# A minibinder against an archaeal glycine cleavage system protein H

The surface we are looking at today belongs to glycine cleavage system protein H, from Archaea. The binder covered an acidic stretch and an exposed strand near the target's N-terminus, a neighbouring helix, and the C-terminal end.

The target: MASDDDIEFSVAEDRRYTKEHLWLQVIDREEDEDGNVQTSVKVGVSEYVAAVWGEFIRVTLPNLQELEGFDDPSDKPSEKKSSFEGELSAEDILVTLRTSDDVVLVDSPFPCGILELNGEVEDSPDMVNTEAYGDGWLMIVRPHDYDEDHFLSPEEYIEFLAEGL

The starting design, a 72-residue minibinder: RLEPIKYLLDIHPNVPFPDPARLRLILEIGKVARMELRELERQGRGPDTEEEIRVFAMVEEAKAQVRIRPIN

Predicted complex (target, then binder):
């Protein structure tokens, strides 16, 4: 008999996961001038993070002006601008999530260029609380080398979470 | 030896759902239980006293409160 006091959270089935609770959703693939496939990946956090730590009251995305690869017009005019807003290495903090009592730091899982930050989550952290798999996305990135087999399928992620119980 | 697990099992129902602290208590129960199972393995056995069997069954009941739902 199911308990009325059960704790429930969801895992979206159309994306991959890290053990650090990021979700990775491929949104575009295109070939560059050299014939190499470039993959655009949307990134967010799974519902597990808020389930464990509570609702986020502040979400902090990387400061583009402090990142390597920031396209400062004074450094290199126009055409020399990278297609990226900035760069993350695998050790850089991708997002800082603050609850009333705790701070959660999540690192980038790979070196990548940032194509777009979702600044709306900094203005309205509740978007991550209520739309973690939707409008609560954090950024769109282009990993230098994306191999989805290095990341957990939804089924593998559910198993990973269950094993941690 | 089982006292940490029994303490956590005793207090977790008193944390109201859906408070995140309750999930964290269930995670802690699981962690301490795995440590104790590892210790029993070092002794060359599993849970085999009446108290051990009952306590670890209660651990599984606590874990069963957590439901992970796949969505499209």
């Amino acid at each position: 008999m199911a308990s009325d006091d059960d704790i429930e959270f969801s895992v979206a089935e159309d994306r991959r996961y890290t053990k650090e609770h990021l979700w990775l959703q491929v949104i575009d693939r295109e070939e560059d001038e050299d014939g190499n496939v470039q993959t655009s990946v949307k990134v967010g956090v799974s519902e597990y993070v808020a389930a464990v730590w509570g609702e986020f009251i502040r979400v902090t995305l990387p400061n583009l002006q402090e990142l390597e690869g920031f396209d400062d017009p004074s450094d290199k005019p126009s055409e020399k601008k990278s297609s990226f807003e900035g760069e993350l290495s695998a050790e850089d903090i991708l997002v800082t999530l603050r609850t009333s009592d705790d701070v959660v730091l999540v690192d980038s899982p790979f070196p990548c260029g940032i194509l777009e930050l979702n600044g709306e989550v900094e203005d309205s952290p509740d978007m991550v609380n209520t739309e973690a798999y939707g409008d609560g996305w954090l950024m769109i990135v282009r990993p230098h080398d994306y191999d989805e087999d290095h990341f957990l399928s939804p089924e593998e992620y559910i198993e990973f979470l269950a094993e941690g119980l | 030896r089982l006292e940490p697990i029994k303490y956590l099992l005793d207090i977790h129902p008193n944390v109201p759902f859906p408070d995140p602290a309750r999930l964290r208590l269930i995670l802690e129960i699981g962690k301490v239980a795995r440590m104790e199972l590892r210790e029993l393995e070092r002794q060359g056995r599993g849970p085999d006293t009446e108290e051990e069997i009952r306590v670890f069954a209660m651990v599984e009941e606590a874990k069963a409160q957590v439901r992970i739902r796949p969505i499209n």

Every structure and binding outcome here came from a model, and none was measured.

At the start, binder residues 65 to 71 ran alongside target Ile7 to Glu13, pairing backbone to backbone. The binder's second helix lay across target Ala51 to Gly54 and reached the terminal Leu165. Each design edited the binder of the best design so far and was compared with it.

## The paired strands and the second helix

Let's begin with R69M, where the verdict was a severely impaired binder, as predicted. Binder Arg69 had made a salt bridge to target Glu8 and a hydrogen bond to Ser10, while its backbone paired with Phe9 and Val11. The variant could not be placed reliably. Methionine is long but neutral, so I suspect the charge beside Glu8 was missed.

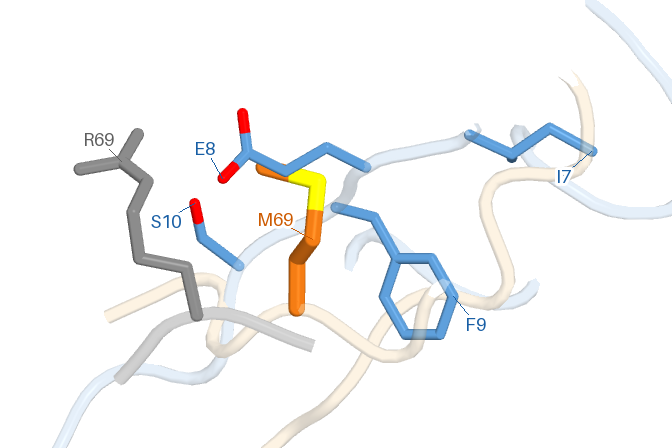
R69M laid onto the earlier pose near target Glu8 and Ser10, with the old side chain gray, the new one orange and target residues blue. Each close-up shows one of several predicted models, with close polar atoms joined by dashes; a bond that most other predictions lack is treated as absent in the text.

Next, F17L, R22K and R24N together made the predicted binding far inferior, and the pose shifted. Binder Phe17 had rested on target Asp5, Asp6 and Ile7, whereas leucine found no lasting contact. Arg22 had lain against Asp5 and Ile7, but lysine only grazed Asp5. Arg24 had packed against target Val52 and Trp53 and hydrogen-bonded to the Val52 backbone, while the shorter asparagine merely brushed Ile7. This design could not separate their effects.

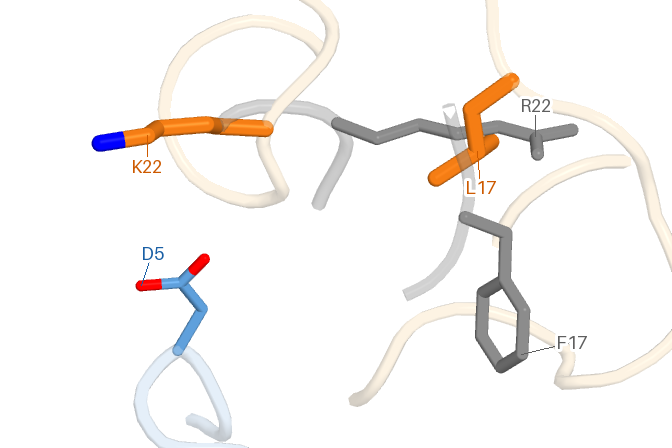
F17L and R22K near target Asp5, with the old binder laid onto the new pose.

Following R24Q, R34Q and I71L, the modelled complex showed greatly impaired binding, with no dependable pose. The binder's two arginines had hydrogen-bonded to the backbone of target Val52 and Leu165, and glutamine has less reach and no charge. Binder Ile71 had packed against target Ser10 and Ala12, and leucine lacks its strand-favoring beta branch. Any of these changes could have mattered.

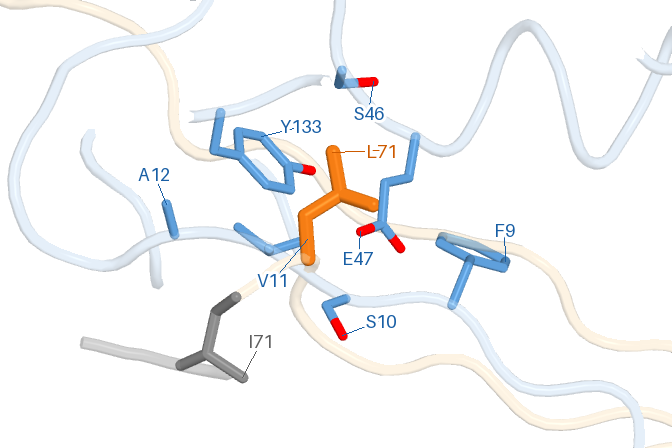
I71L laid onto the earlier pose near target Ser10, Val11 and Ala12.

With L27Y, in the second helix, predicted engagement of the target was sharply reduced. Binder Leu27 had touched only target Leu165. Tyrosine also reached Tyr48 and Gly164 and hydrogen-bonded to the Leu161 backbone. But notice the cost elsewhere: binder Phe17 came away from target Asp5, Asp6 and Ile7. Perhaps the larger ring changed how the binder sat. More local contact did not make a better design.

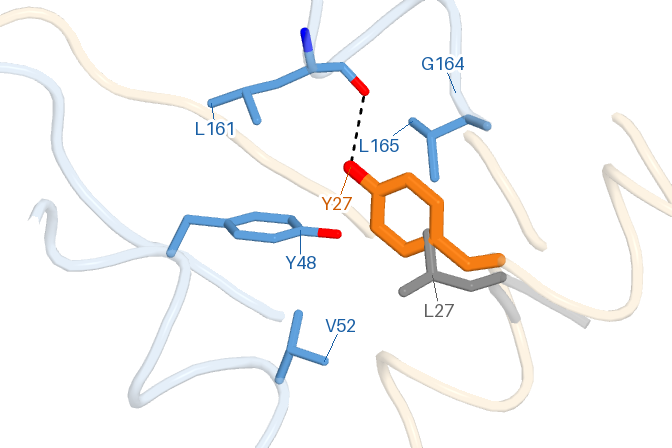
L27Y among target Tyr48, Leu161, Gly164 and Leu165.

The affinity predicted for I68F, R69Q and I71F together trailed far behind the best design so far, and no convincing pose emerged. Binder Ile68 had nestled against target Phe9, Ile158 and Leu161, and Ile71 against Ser10 and Ala12. Rings may have crowded both sites, while glutamine removed the charge facing Glu8, but I cannot assign the loss to one edit.

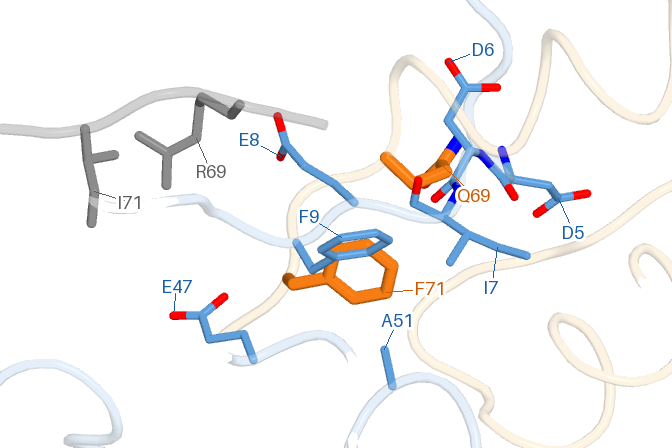
I71F and R69Q laid onto the earlier pose, with target Ile7, Glu8 and Phe9 among the residues drawn.

The L23I variant was dropped, with much worse predicted binding. Binder Leu23 had packed against target Ala51 and Val52, and with isoleucine the complex became uncertain. The two side chains are the same size, so shape is the likely issue: branching next to the backbone suits a helix less well and moves the hydrophobic tip.

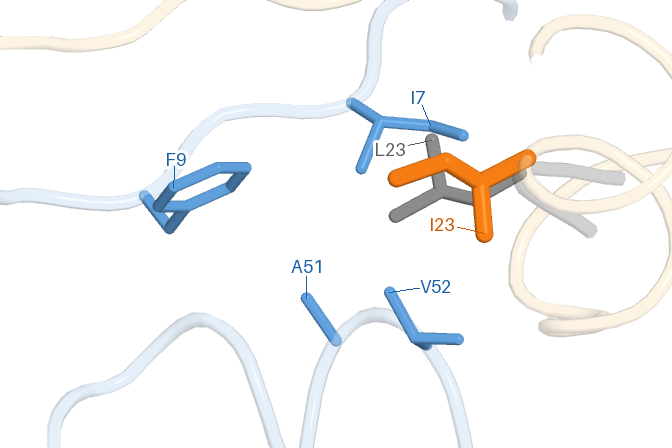
L23I beside target Ile7, Phe9, Ala51 and Val52.

## The target's C-terminus and the strand edge

For R34E, the computed verdict was a plainly weaker binder. Binder Arg34 had donated a hydrogen bond to the backbone of target Leu165, and glutamate kept no stable contact. It cannot donate that bond, and the target's chain end is itself negative, which probably made it an unwelcoming neighbour.

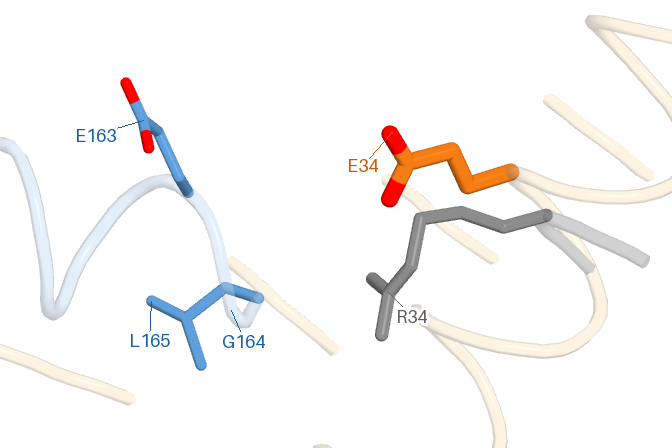
R34E near target Glu163, Gly164 and Leu165.

Back on the strand, R69W left the binder far inferior in predicted binding, without a trustworthy pose. Tryptophan could not replace arginine's salt bridge to target Glu8. As with methionine, a neutral, hydrophobic side chain seemed ill suited to the polar face formed by Glu8 and Ser10.

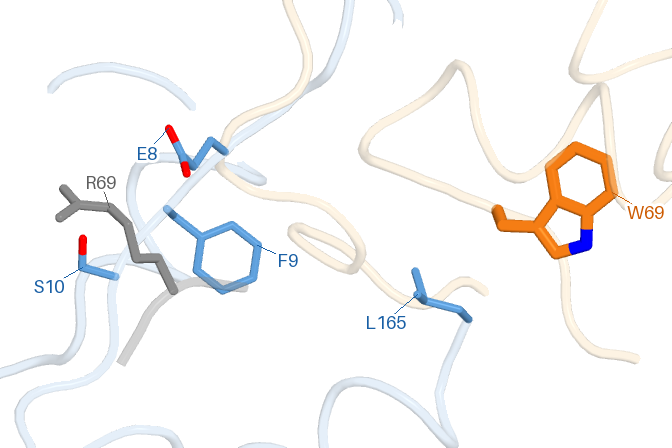
R69W laid onto the earlier pose near target Glu8, Phe9 and Ser10.

After L23V, R69K and I71N, modelled binding fell steeply, and again the binder had no clear placement. Valine put a smaller, beta-branched side chain where leucine had met target Ala51 and Val52. Lysine kept the charge facing Glu8, and asparagine made the contact with Ser10 and Ala12 polar. The valine result was consistent with L23I, though this combination isolated nothing.

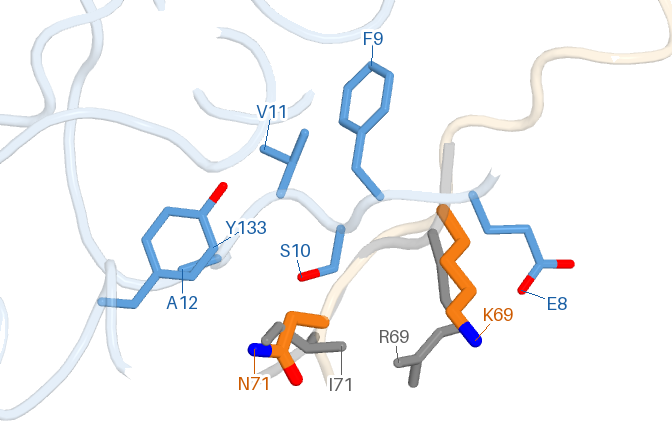
I71N and R69K along target Glu8 to Ala12.

## The binder's loop and its neighbours

The predicted effect of F17Y was to leave target engagement about the same, so the starting design stayed. Tyrosine still lay against target Asp5 and Ile7, though no longer Asp6. This loop position apparently tolerated the extra hydroxyl without profiting from it.

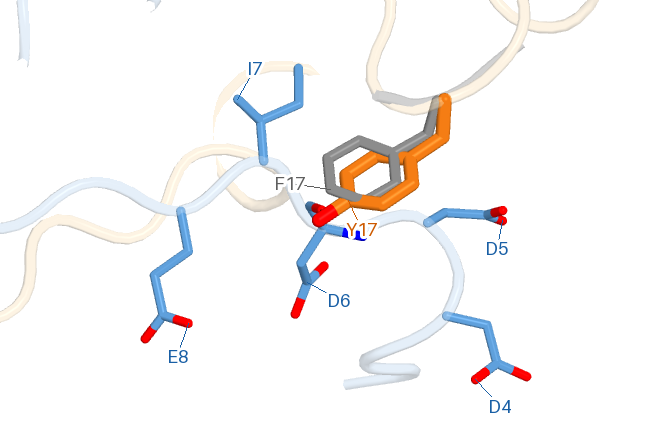
F17Y beside target Asp5, Asp6 and Ile7.

With L27Q, expected affinity fell well short of the best design so far, and the pose was unresolved. Glutamine replaced the binder's leucine-to-leucine contact with target Leu165 by a polar amide. Taken with L27Y, this suggested that the site preferred a nonpolar side chain of moderate size.

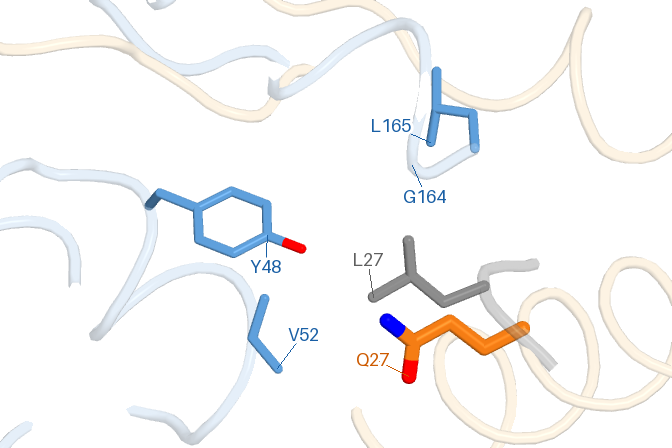
L27Q laid onto the earlier pose near target Tyr48, Val52 and Leu165.

The F17L variant, on its own this time, was a keeper: it was predicted to bind better and became the best design so far. Leucine gave up the ring's contacts with target Asp5, Asp6 and Ile7 and made no lasting ones itself. Meanwhile, binder Asp19 gained contact with target Ile7, and binder Pro20 left Trp53. The binder may have settled more comfortably, but the contacts do not really explain the gain. The earlier failure containing F17L therefore pointed to R22K, R24N or the combination.

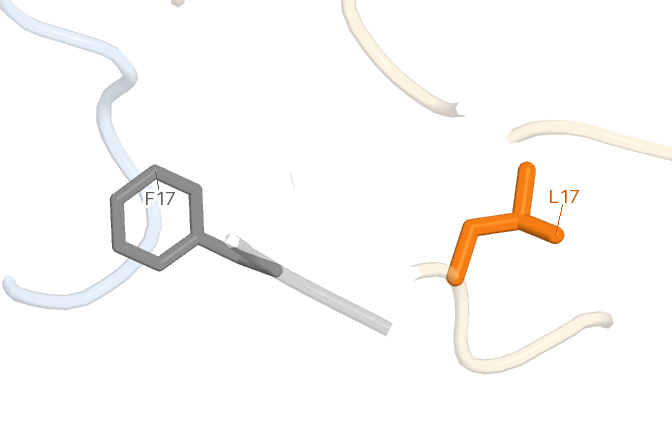
F17L with the old binder laid onto the new pose, and no target residue close enough to draw.

## The two helices and the strand

On that background came H12Y, P13A and R69K. The predicted verdict was an improved binder, and all three were carried forward. Binder positions 12 and 13, in the first helix, had no sustained target contact before or after. Lys69 kept the backbone pairing with target Phe9 and Val11 and packed against Glu8, without arginine's salt bridge or its bond to Ser10. Those bonds were evidently dispensable here, although a nearby positive charge may still have helped. Replacing proline might have steadied the helix, but no single edit can take the credit.

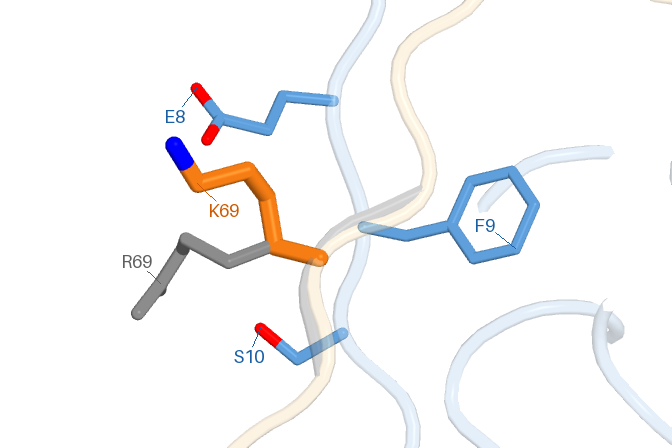
R69K beside target Glu8, Phe9 and Ser10.

In terms of predicted binding, P20F, V66Y and R67S made the binder far inferior to that new best, with no credible pose. Binder Pro20 had sat against target Gly54 and Val66 against Leu165, and both became bulky rings. Arg67 had formed a salt bridge with target Asp6 and packed against Ala2 and Glu8, which a short, neutral serine could hardly reproduce. Crowding, lost charge or both may have been responsible.

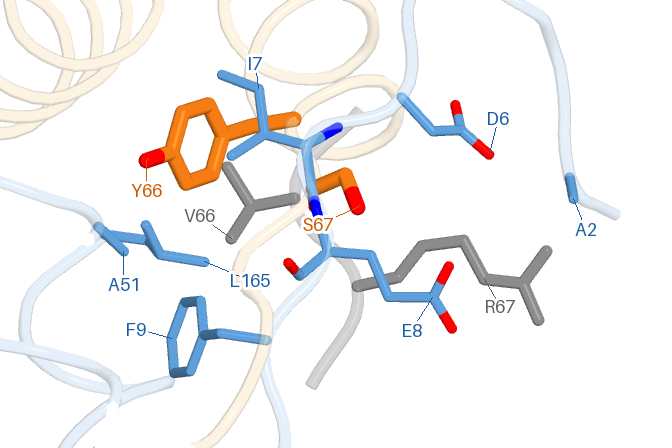
R67S and V66Y laid onto the earlier pose near target Asp6, Glu8 and Leu165.

Following D19S, R22F and R24Y, the complex showed heavily impaired binding in the prediction. Binder Ser19 only skimmed target Ile7 and Ala51, where aspartate had packed against Ile7. Phe22 kept the Ile7 contact but lost arginine's hydrogen bond to the Asp5 backbone. Tyr24 scarcely reached Val52, losing the backbone bond there and the packing on Trp53. Binder Leu27 gained target Val52, while Arg67 lost Ala2. The missing arginine bonds were plausible culprits, though neither was tested alone.

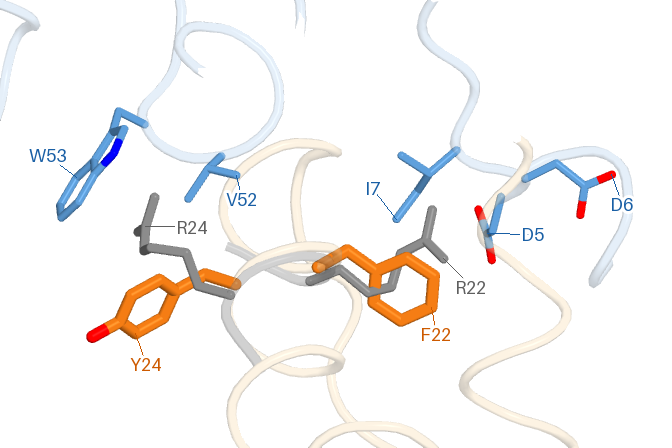
R22F and R24Y near target Asp5, Ile7, Val52 and Trp53.

Under R34F, predicted target engagement dropped drastically, leaving no secure pose. Phenylalanine, like glutamate, could not supply arginine's hydrogen bond to the target's Leu165 backbone. Both results suggested a need for a positive donor here.

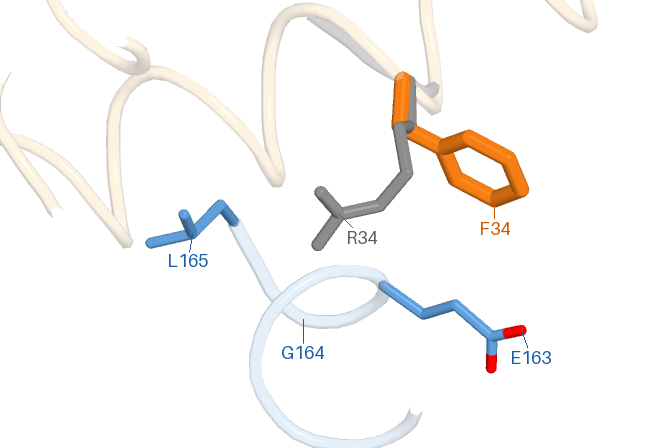
R34F laid onto the earlier pose near target Glu163, Gly164 and Leu165.

## What this target wants

The best design overall carried H12Y, P13A, F17L and R69K. It had a confidently modelled interface and was predicted to bind far better than the start.

Its sequence: RLEPIKYLLDIYANVPLPDPARLRLILEIGKVARMELRELERQGRGPDTEEEIRVFAMVEEAKAQVRIKPIN

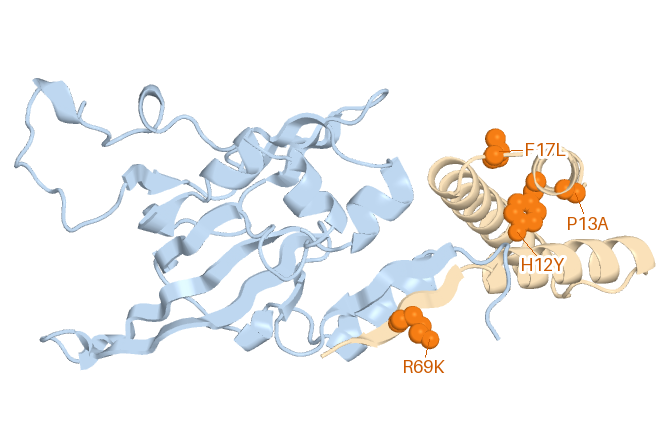
The final complex, with the target pale blue, the binder pale orange and the side chains changed from the start as orange spheres.

So what did the predictions favor? They favored a binder strand paired with target Ile7 to Glu13, with positive side chains at binder positions 67 and 69 facing target Asp6 and Glu8. Isoleucines at 68 and 71 stayed, although they were only tested in combinations.

In the second helix, they favored Leu23 against target Ala51 and Val52, Leu27 against target Leu165, and Arg34 bonding to that terminal residue's backbone. Binder Arg22 and Arg24 also looked worth keeping for their backbone hydrogen bonds, on less direct evidence. Loop position 17 did better with leucine than with a ring, even without touching the target.

The changes to avoid, by these predictions, were hydrophobic replacements at binder position 69, beta branching at 23, bulky or polar side chains at 27, and an acid or a nonpolar ring at 34.